# A nanobody on TolA, one mutation at a time

## The surface and the starting design

The patch of target covered here is mostly greasy, with a few polar spots. An exposed strand runs through it, flanked by helical residues and a phenylalanine in a loop. The target is TolA from *Cedecea neteri*, a cell envelope integrity protein of the bacterial inner membrane. The binder is a nanobody. No binding was ever measured: the structures and the effects of mutations described here all come out of a prediction model.

Target sequence: MTRFGLRTLILSGCLSVAGCQHRTVTTPPPDAPIHFGDKYTGDNPNEYAGLLSRAIEQNFFDIDQWRGKTCTLRLNMEEKTVKYEHGNLELCRAAMGDVSGAVLPAPSEAVRKVFVHVALEFKP

Starting nanobody: DVQLQASGGGSVQAGGSLRLSCVASQNIVNKYVMGWYRQVPGSQRERVALIDGIILAVAGSVEGRFTISRDNAKNSIYLQMNNLKPEDSAVYYCRASRRGDYWGQGTQVTVSS

Predicted structure:
Amino acid sequence: MTRFGLRTLILSGCLSVAGCQHRTVTTPPPDAPIHFGDKYTGDNPNEYAGLLSRAIEQNFFDIDQWRGKTCTLRLNMEEKTVKYEHGNLELCRAAMGDVSGAVLPAPSEAVRKVFVHVALEFKP
Amino acid sequence: DVQLQASGGGSVQAGGSLRLSCVASQNIVNKYVMGWYRQVPGSQRERVALIDGIILAVAGSVEGRFTISRDNAKNSIYLQMNNLKPEDSAVYYCRASRRGDYWGQGTQVTVSS
């Protein structure tokens, strides 16, 4: 080990090479929070699924640019998180941001048992 | 006039796996709310899983053991059932719902101890 010059040279190289700088190109997006707005007060899981889907899809327009790519995310309704599960990292990053930015209907007690963990499958 | 054909039931020992299939007569899997239900004699049908657009969910009682999936090219949905328990024994039905309800014929799943 040497003085400051050697450390500086390593840091300098990291800005331009993938090994130090851009793990984010090859890594999944981190977990993100989800946000509930108005509570769904009914007892019909099919109706709630439609409200949930609509709330997410209204933030995710212009998906034609993702044609041929797939992404699966997982909602945890108890932890209030959305997590990457598998798929194209760039599409999943975009989808994650749209899900985290959406205002989702909160599940009622009557439907909550069906929606503890929800997979979101994006196949533009 | 949608017809649904469920298959893949059978007998397995506890801890085993089965894969149920449901084939639709029309291209409806991505247009309808699709689901799997099960029924034991003397009880109401219980929802096990659903697909609605991007939403795929399974009931908490089978979470971690059952997975719902689809293949739009084959007009099919599937229920992968792993780590089966005797309490999973039932007649399993697929459903397609939009304005009306369409039900498949049941397929029997029997899990022995």

Residues are numbered sequentially along each chain. In the starting model, the binder's second binding loop (CDR2) did most of the work. Its Ile54 and Leu56 paired, backbone to backbone, with target Glu121 and Ala119 on the strand. Leu50, Ile55 and Ala57 added greasy contacts, and Asp52 hydrogen-bonded to the backbone of target Gly50. From the framework, Arg47 reached target Asn46 and Arg70 formed a salt bridge with target Glu121.

## Tryptophan in place of Leu50

This mutant was a much poorer predicted binder than the starting design, which stayed the best design so far. Leu50, in CDR2, had rested on target Pro45 and Phe115. Tryptophan kept Phe115 but swapped Pro45 for Val114, and the backbone pairing of the binder's Gly60 with target Lys113 was lost. The larger ring system probably did not fit without shifting its neighbors.

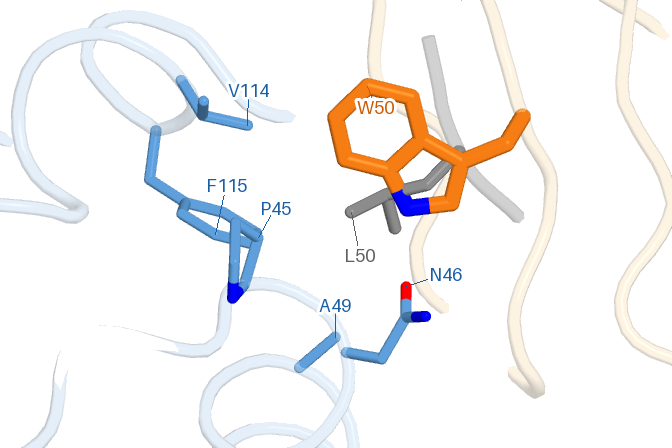
Tryptophan (orange) in place of Leu50 (gray), with target residues Pro45, Asn46, Ala49, Val114 and Phe115 in blue. In every panel, a dashed line is a polar contact in that particular model; the description keeps to bonds found in a majority of the models.

## Valine in place of Leu50

Predicted binding was far weaker with this mutation too, and the starting design was kept. Valine is greasy like leucine but smaller, so it may have filled the space near Pro45 and Phe115 less well. The model gave no reliable placement for it, so there are no new contacts to test that idea.

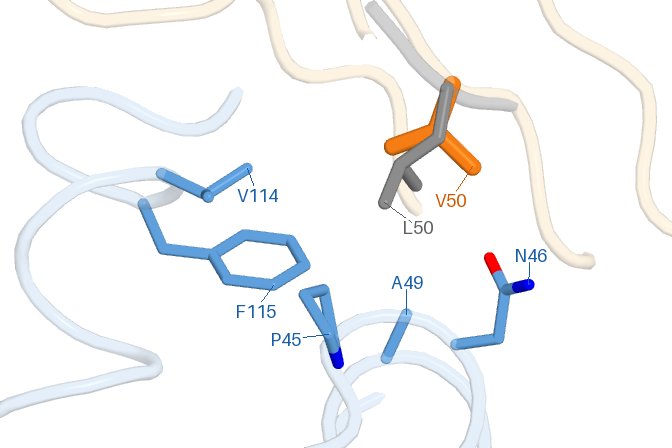
Valine in place of Leu50, shown with target residues Pro45, Asn46, Ala49, Val114 and Phe115.

## Valine in place of Leu56

The mutation was predicted to be strongly damaging, and the starting design still stood. Leu56 sits in CDR2, where its backbone paired with that of target Ala119. Valine's position could not be modelled with confidence, so whether that pairing survived is unknown. Valine is shorter and branches closer to the backbone, which may have suited this spot poorly.

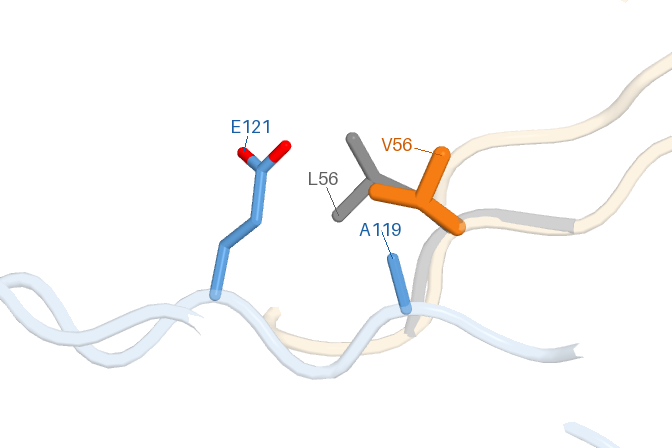
Valine in place of Leu56, shown with target residues Ala119 and Glu121.

## Tyrosine in place of Ile55

This mutant scored far below the starting design, which was carried forward again. Ile55, also in CDR2, had nestled against target Leu52, Ser53 and Val118. Tyrosine is larger and carries a polar hydroxyl, a likely mismatch for a mainly greasy site. Its modelled position was too uncertain to show what it touched instead.

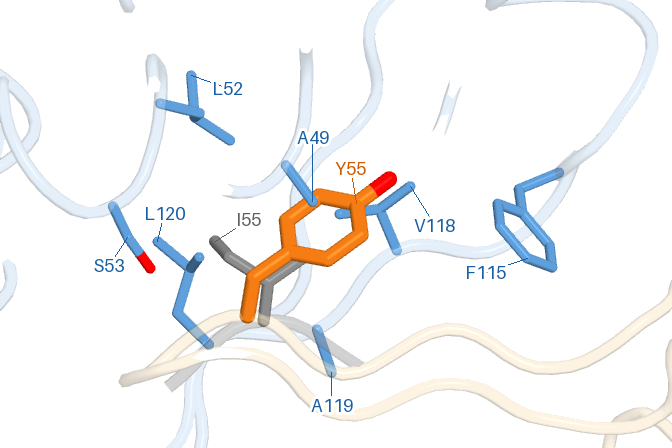
Tyrosine in place of Ile55, shown with target residues Ala49, Leu52, Ser53, Phe115, Val118, Ala119 and Leu120.

## Lysine in place of Arg95

Here the mutant was a better predicted binder, and it became the best design so far. Arg95 lies in CDR3, the third binding loop, where it only grazed target Asn46. Lysine keeps the positive charge but made no lasting contact with the target. The contacts therefore do not explain the gain.

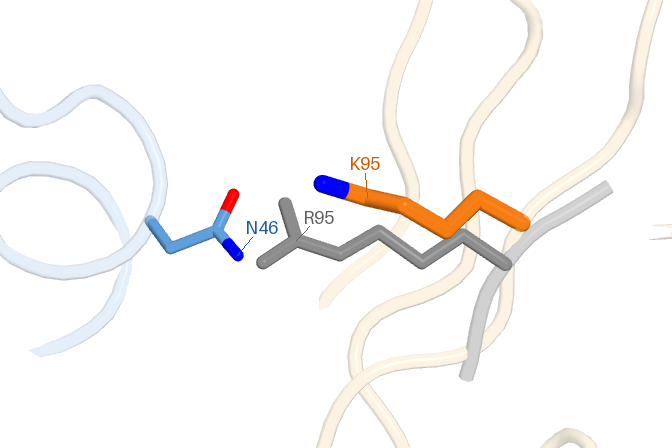
Lysine in place of Arg95, shown with target residue Asn46.

## Valine in place of Ile54

Set against the lysine mutant, this one was predicted to bind far more weakly, so lysine at 95 was kept without it. Ile54, in CDR2, touched target Ile56, Glu57, Glu121 and Phe122 and paired with the backbone of Glu121. Valine kept all of that, and its backbone even gained hydrogen bonds to target Ser53 and Glu57. What it gave up was a little greasy bulk, which may matter here, though the contact list alone would not have forecast so large a drop.

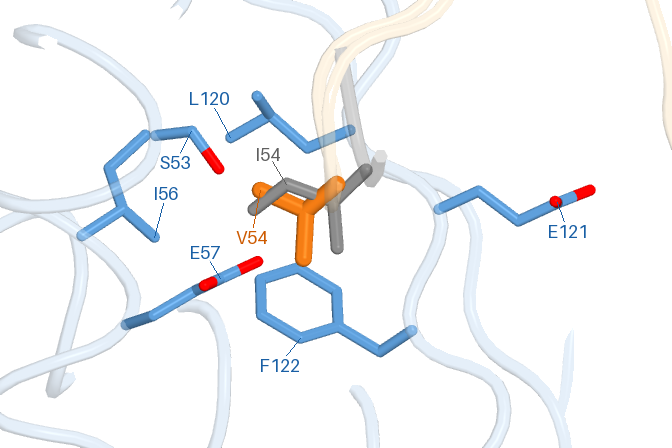
Valine in place of Ile54, shown with target residues Ser53, Ile56, Glu57, Leu120, Glu121 and Phe122.

## Tyrosine in place of Asp52

The mutation was predicted to be very advantageous, and the mutant became the best design so far. By this stage Asp52, in CDR2, was only skimming target Asn46, Ala49 and Gly50. Tyrosine settled firmly against Ala49 and Gly50. A plausible reason is that a broad aromatic ring covers this small, uncharged patch better than a short, charged side chain does.

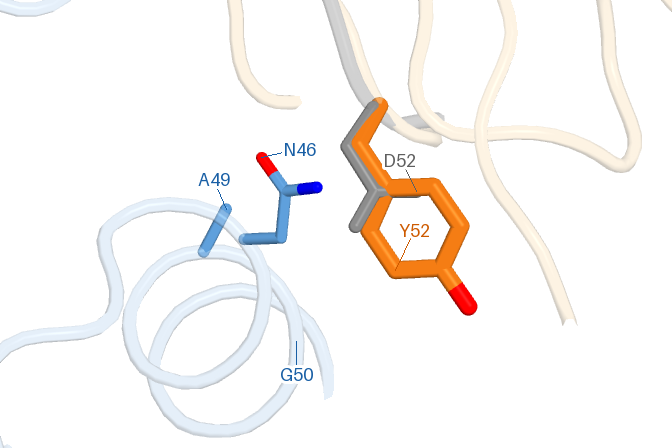
Tyrosine in place of Asp52, shown with target residues Asn46, Ala49 and Gly50.

## Serine in place of Ala57

This mutant was a poorer predicted binder than the one with Tyr52, which remained the best design so far. Ala57, near the end of CDR2, had lain against target Val114 and Phe115. Serine's side chain instead hydrogen-bonded to the backbone of Val114, while Gly60 lost its pairing with target Lys113. The new hydrogen bond apparently did not make up for putting a polar group in a greasy spot.

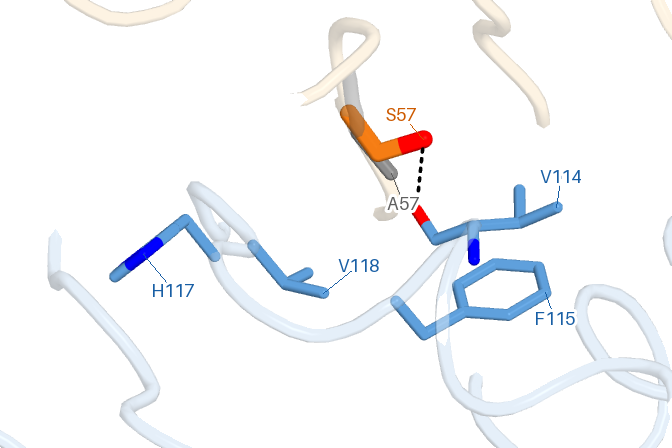
Serine in place of Ala57, shown with target residues Val114, Phe115, His117 and Val118.

## Isoleucine in place of Leu56

Predicted binding was weaker, though not drastically so, and the best design so far did not change. Isoleucine kept the backbone pairing with target Ala119 and also touched Glu121. Elsewhere, the binder's Arg47 and Ala57 both let go of target Val114, and Gly60 lost Lys113. Isoleucine has the same number of atoms as leucine, so shape rather than greasiness is the likelier problem.

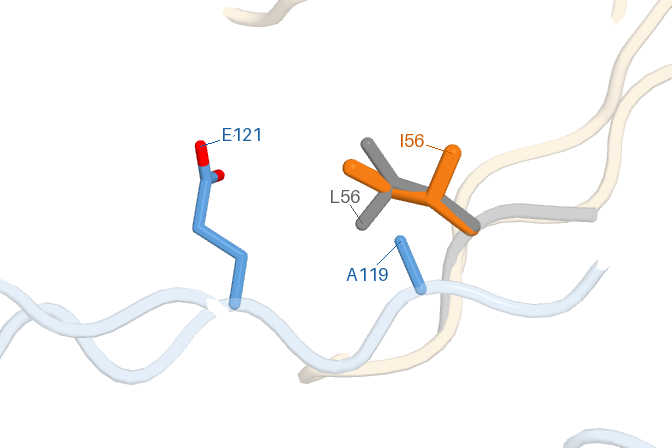
Isoleucine in place of Leu56, shown with target residues Ala119 and Glu121.

## Proline in place of Val58

The mutation was predicted to be severely harmful, and Val58 stayed. That residue closes CDR2 and only brushed target Lys113, Val114 and His117. Proline kept just a faint touch on His117, and Arg47 lost its hydrogen bond to target Asn46. Proline stiffens the backbone, which may be costly so close to residues that pair with the target through theirs.

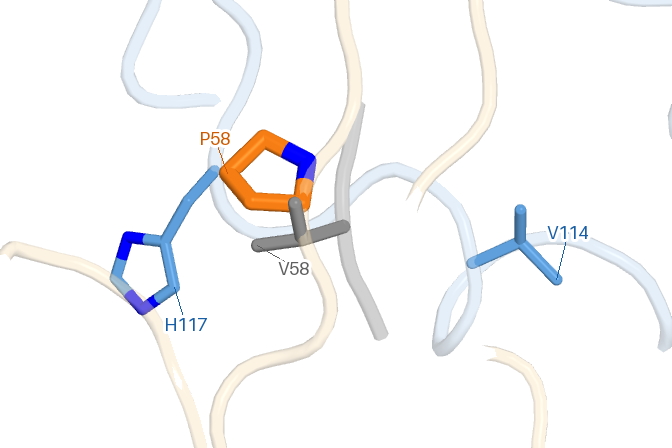
Proline in place of Val58, shown with target residues Val114 and His117.

## Phenylalanine in place of Val58

This mutant, too, scored far below the best design so far, which was left unchanged. Phenylalanine gained a backbone pairing with target His117, yet Arg47 and Ala57 lost their hold on target Val114, and Ile54 lost Leu120. The ring's bulk may have pushed those neighbors out of place.

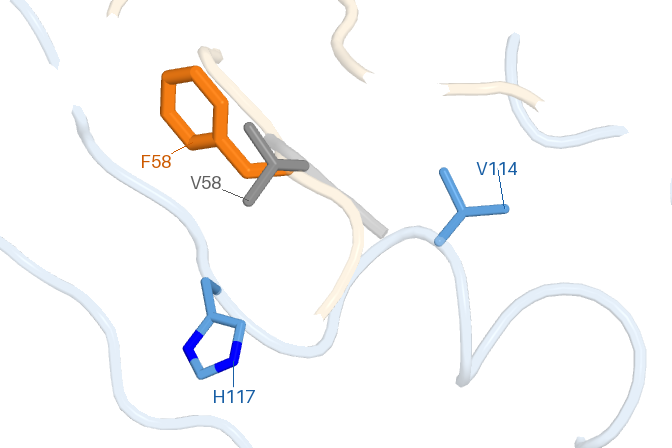
Phenylalanine in place of Val58, shown with target residues Val114 and His117.

## Glutamate in place of Val33

Predicted binding became far weaker, and valine was retained. Val33, in CDR1, the first binding loop, rested on target Asn46. Glutamate still touched Asn46 and added a hydrogen bond to it. It also brought a negative charge with no positive partner on the target among its contacts, a likely penalty that one hydrogen bond did not repay.

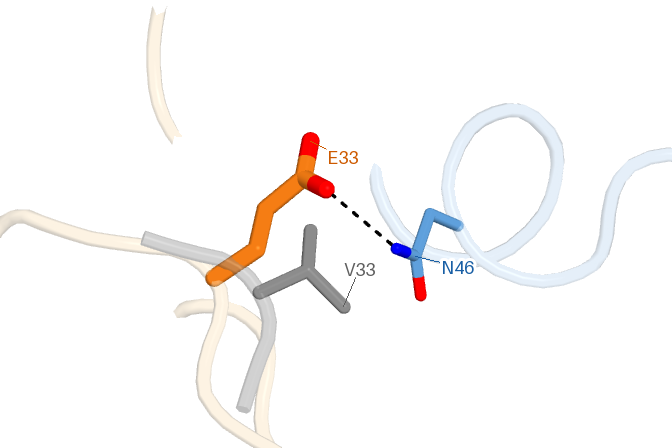
Glutamate in place of Val33, shown with target residue Asn46.

## Histidine in place of Leu50

This was a much poorer predicted binder, and the best design so far held its place with Leu50. Leucine was now lying against target Pro45 and Ala49. Histidine turned to Val114 and Phe115 instead, giving up both. Its polar ring is probably a weak substitute for a purely greasy side chain.

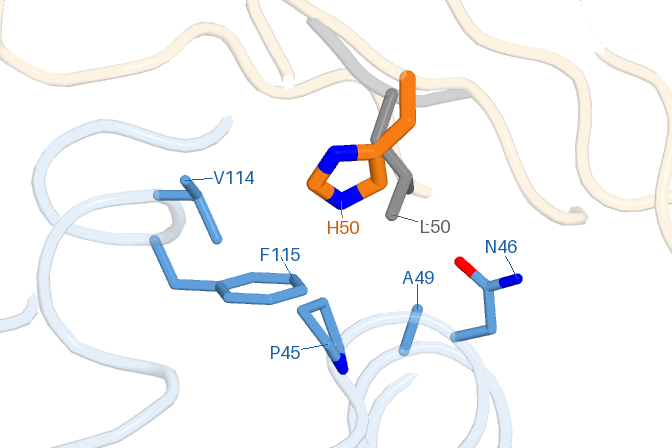
Histidine in place of Leu50, shown with target residues Pro45, Asn46, Ala49, Val114 and Phe115.

## Isoleucine in place of Tyr52

The mutant was predicted to be a far weaker binder, so Tyr52 was kept. Isoleucine touched the same two target residues, Ala49 and Gly50, but it has no aromatic ring to lay over them. Gly60's pairing with target Lys113 was lost as well.

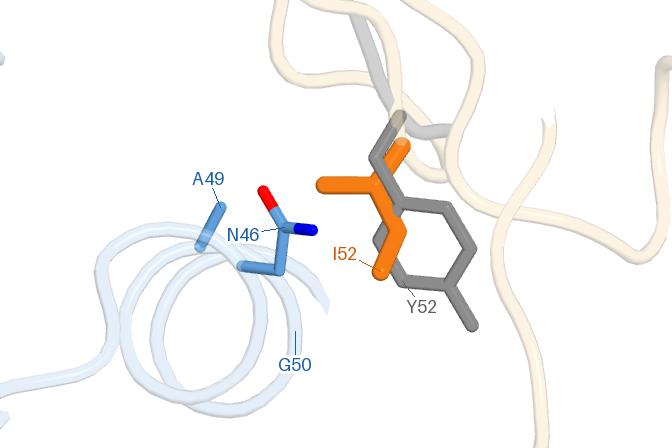
Isoleucine in place of Tyr52, shown with target residues Asn46, Ala49 and Gly50.

## Methionine in place of Ile55

This mutation was predicted to be highly damaging, and Ile55 remained. Methionine reached more of the target than isoleucine had: Ala49, Leu52, Phe115 and Val118. Meanwhile Arg47 lost its hydrogen bond to target Asn46, and Gly60 lost Lys113. Methionine's longer, floppier chain may be harder to hold in place, and its extra contacts did not compensate.

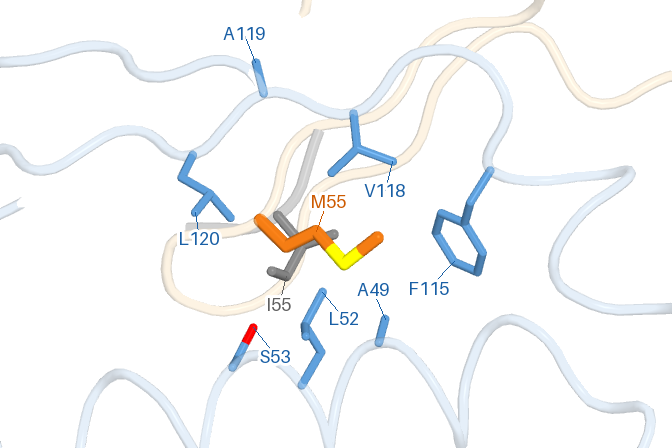
Methionine in place of Ile55, shown with target residues Ala49, Leu52, Ser53, Phe115, Val118, Ala119 and Leu120.

## Serine in place of Val58

The mutant scored above the previous best and took over as the best design so far. Serine's backbone paired with target Val116 and His117, and the backbone of the binder's Gly64 hydrogen-bonded to His117. Some greasy contacts elsewhere were lost. A small side chain may let the backbone come close here.

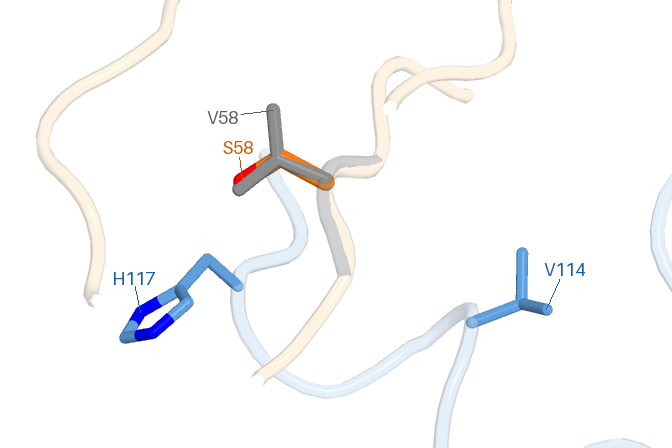
Serine in place of Val58, shown with target residues Val114 and His117.

## Phenylalanine in place of Tyr52

This mutation was predicted to be harmless: the mutant scored about level with the best design so far, which kept its tyrosine. Phenylalanine is tyrosine without the hydroxyl, and it touched the same Ala49 and Gly50 of the target. The hydroxyl therefore seems to contribute little.

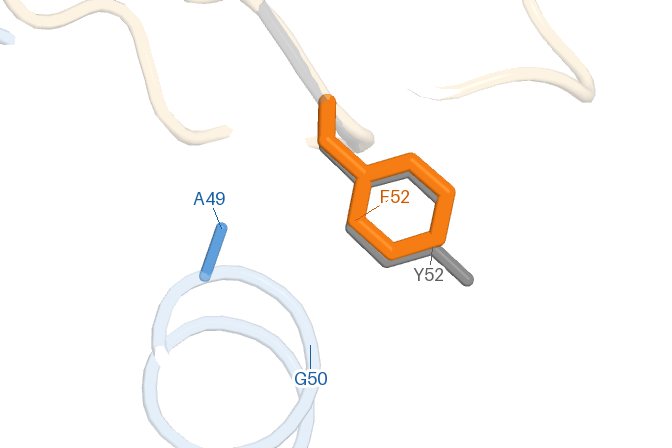
Phenylalanine in place of Tyr52, shown with target residues Ala49 and Gly50.

## The best design overall

The best design overall carries tyrosine at 52, serine at 58 and lysine at 95, and is a far better predicted binder than the starting nanobody.

Final nanobody: DVQLQASGGGSVQAGGSLRLSCVASQNIVNKYVMGWYRQVPGSQRERVALIYGIILASAGSVEGRFTISRDNAKNSIYLQMNNLKPEDSAVYYCKASRRGDYWGQGTQVTVSS

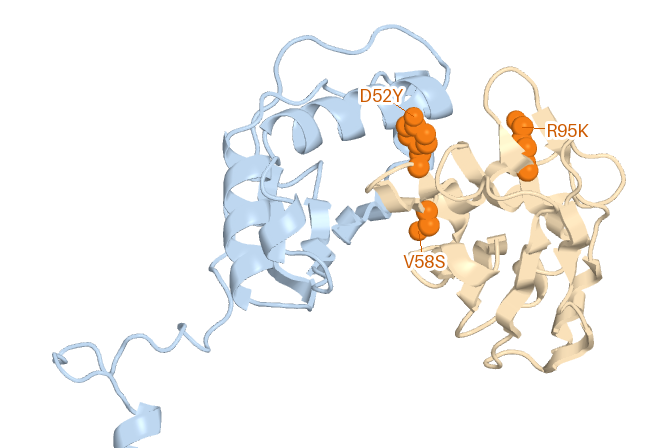
The whole final complex, with the target in pale blue, the binder in pale orange and the side chains that differ from the start as orange spheres.

## What this surface wants from a binder

The predictions favor a CDR2 that lies along the target's strand and pairs with it through its backbone, with well-fitted greasy side chains around that pairing. At 50 and 56, leucine outscored every replacement tried, and at 54 and 55 isoleucine did. Even close relatives lost ground, so shape seems to count as well as greasiness.

Position 52 wants a flat aromatic ring over target Ala49 and Gly50. Tyrosine and phenylalanine were nearly equal there, while aspartate and isoleucine fell far behind. Position 58 favored small serine over valine, phenylalanine and proline. Alanine at 57 and valine at 33 each beat the one polar or charged replacement tried. Lysine at 95 helped for reasons the contacts do not show.

Arg47, Gly60, Gly64 and Arg70 also touch the target in the final model, but they were never mutated, so their importance is untested.

The predictions advise against oversized side chains at 50 and 58, proline at 58, and a negative charge at 33. They also warn against judging a mutation by its new contacts alone, since several mutants gained hydrogen bonds or touched more of the target and still scored lower.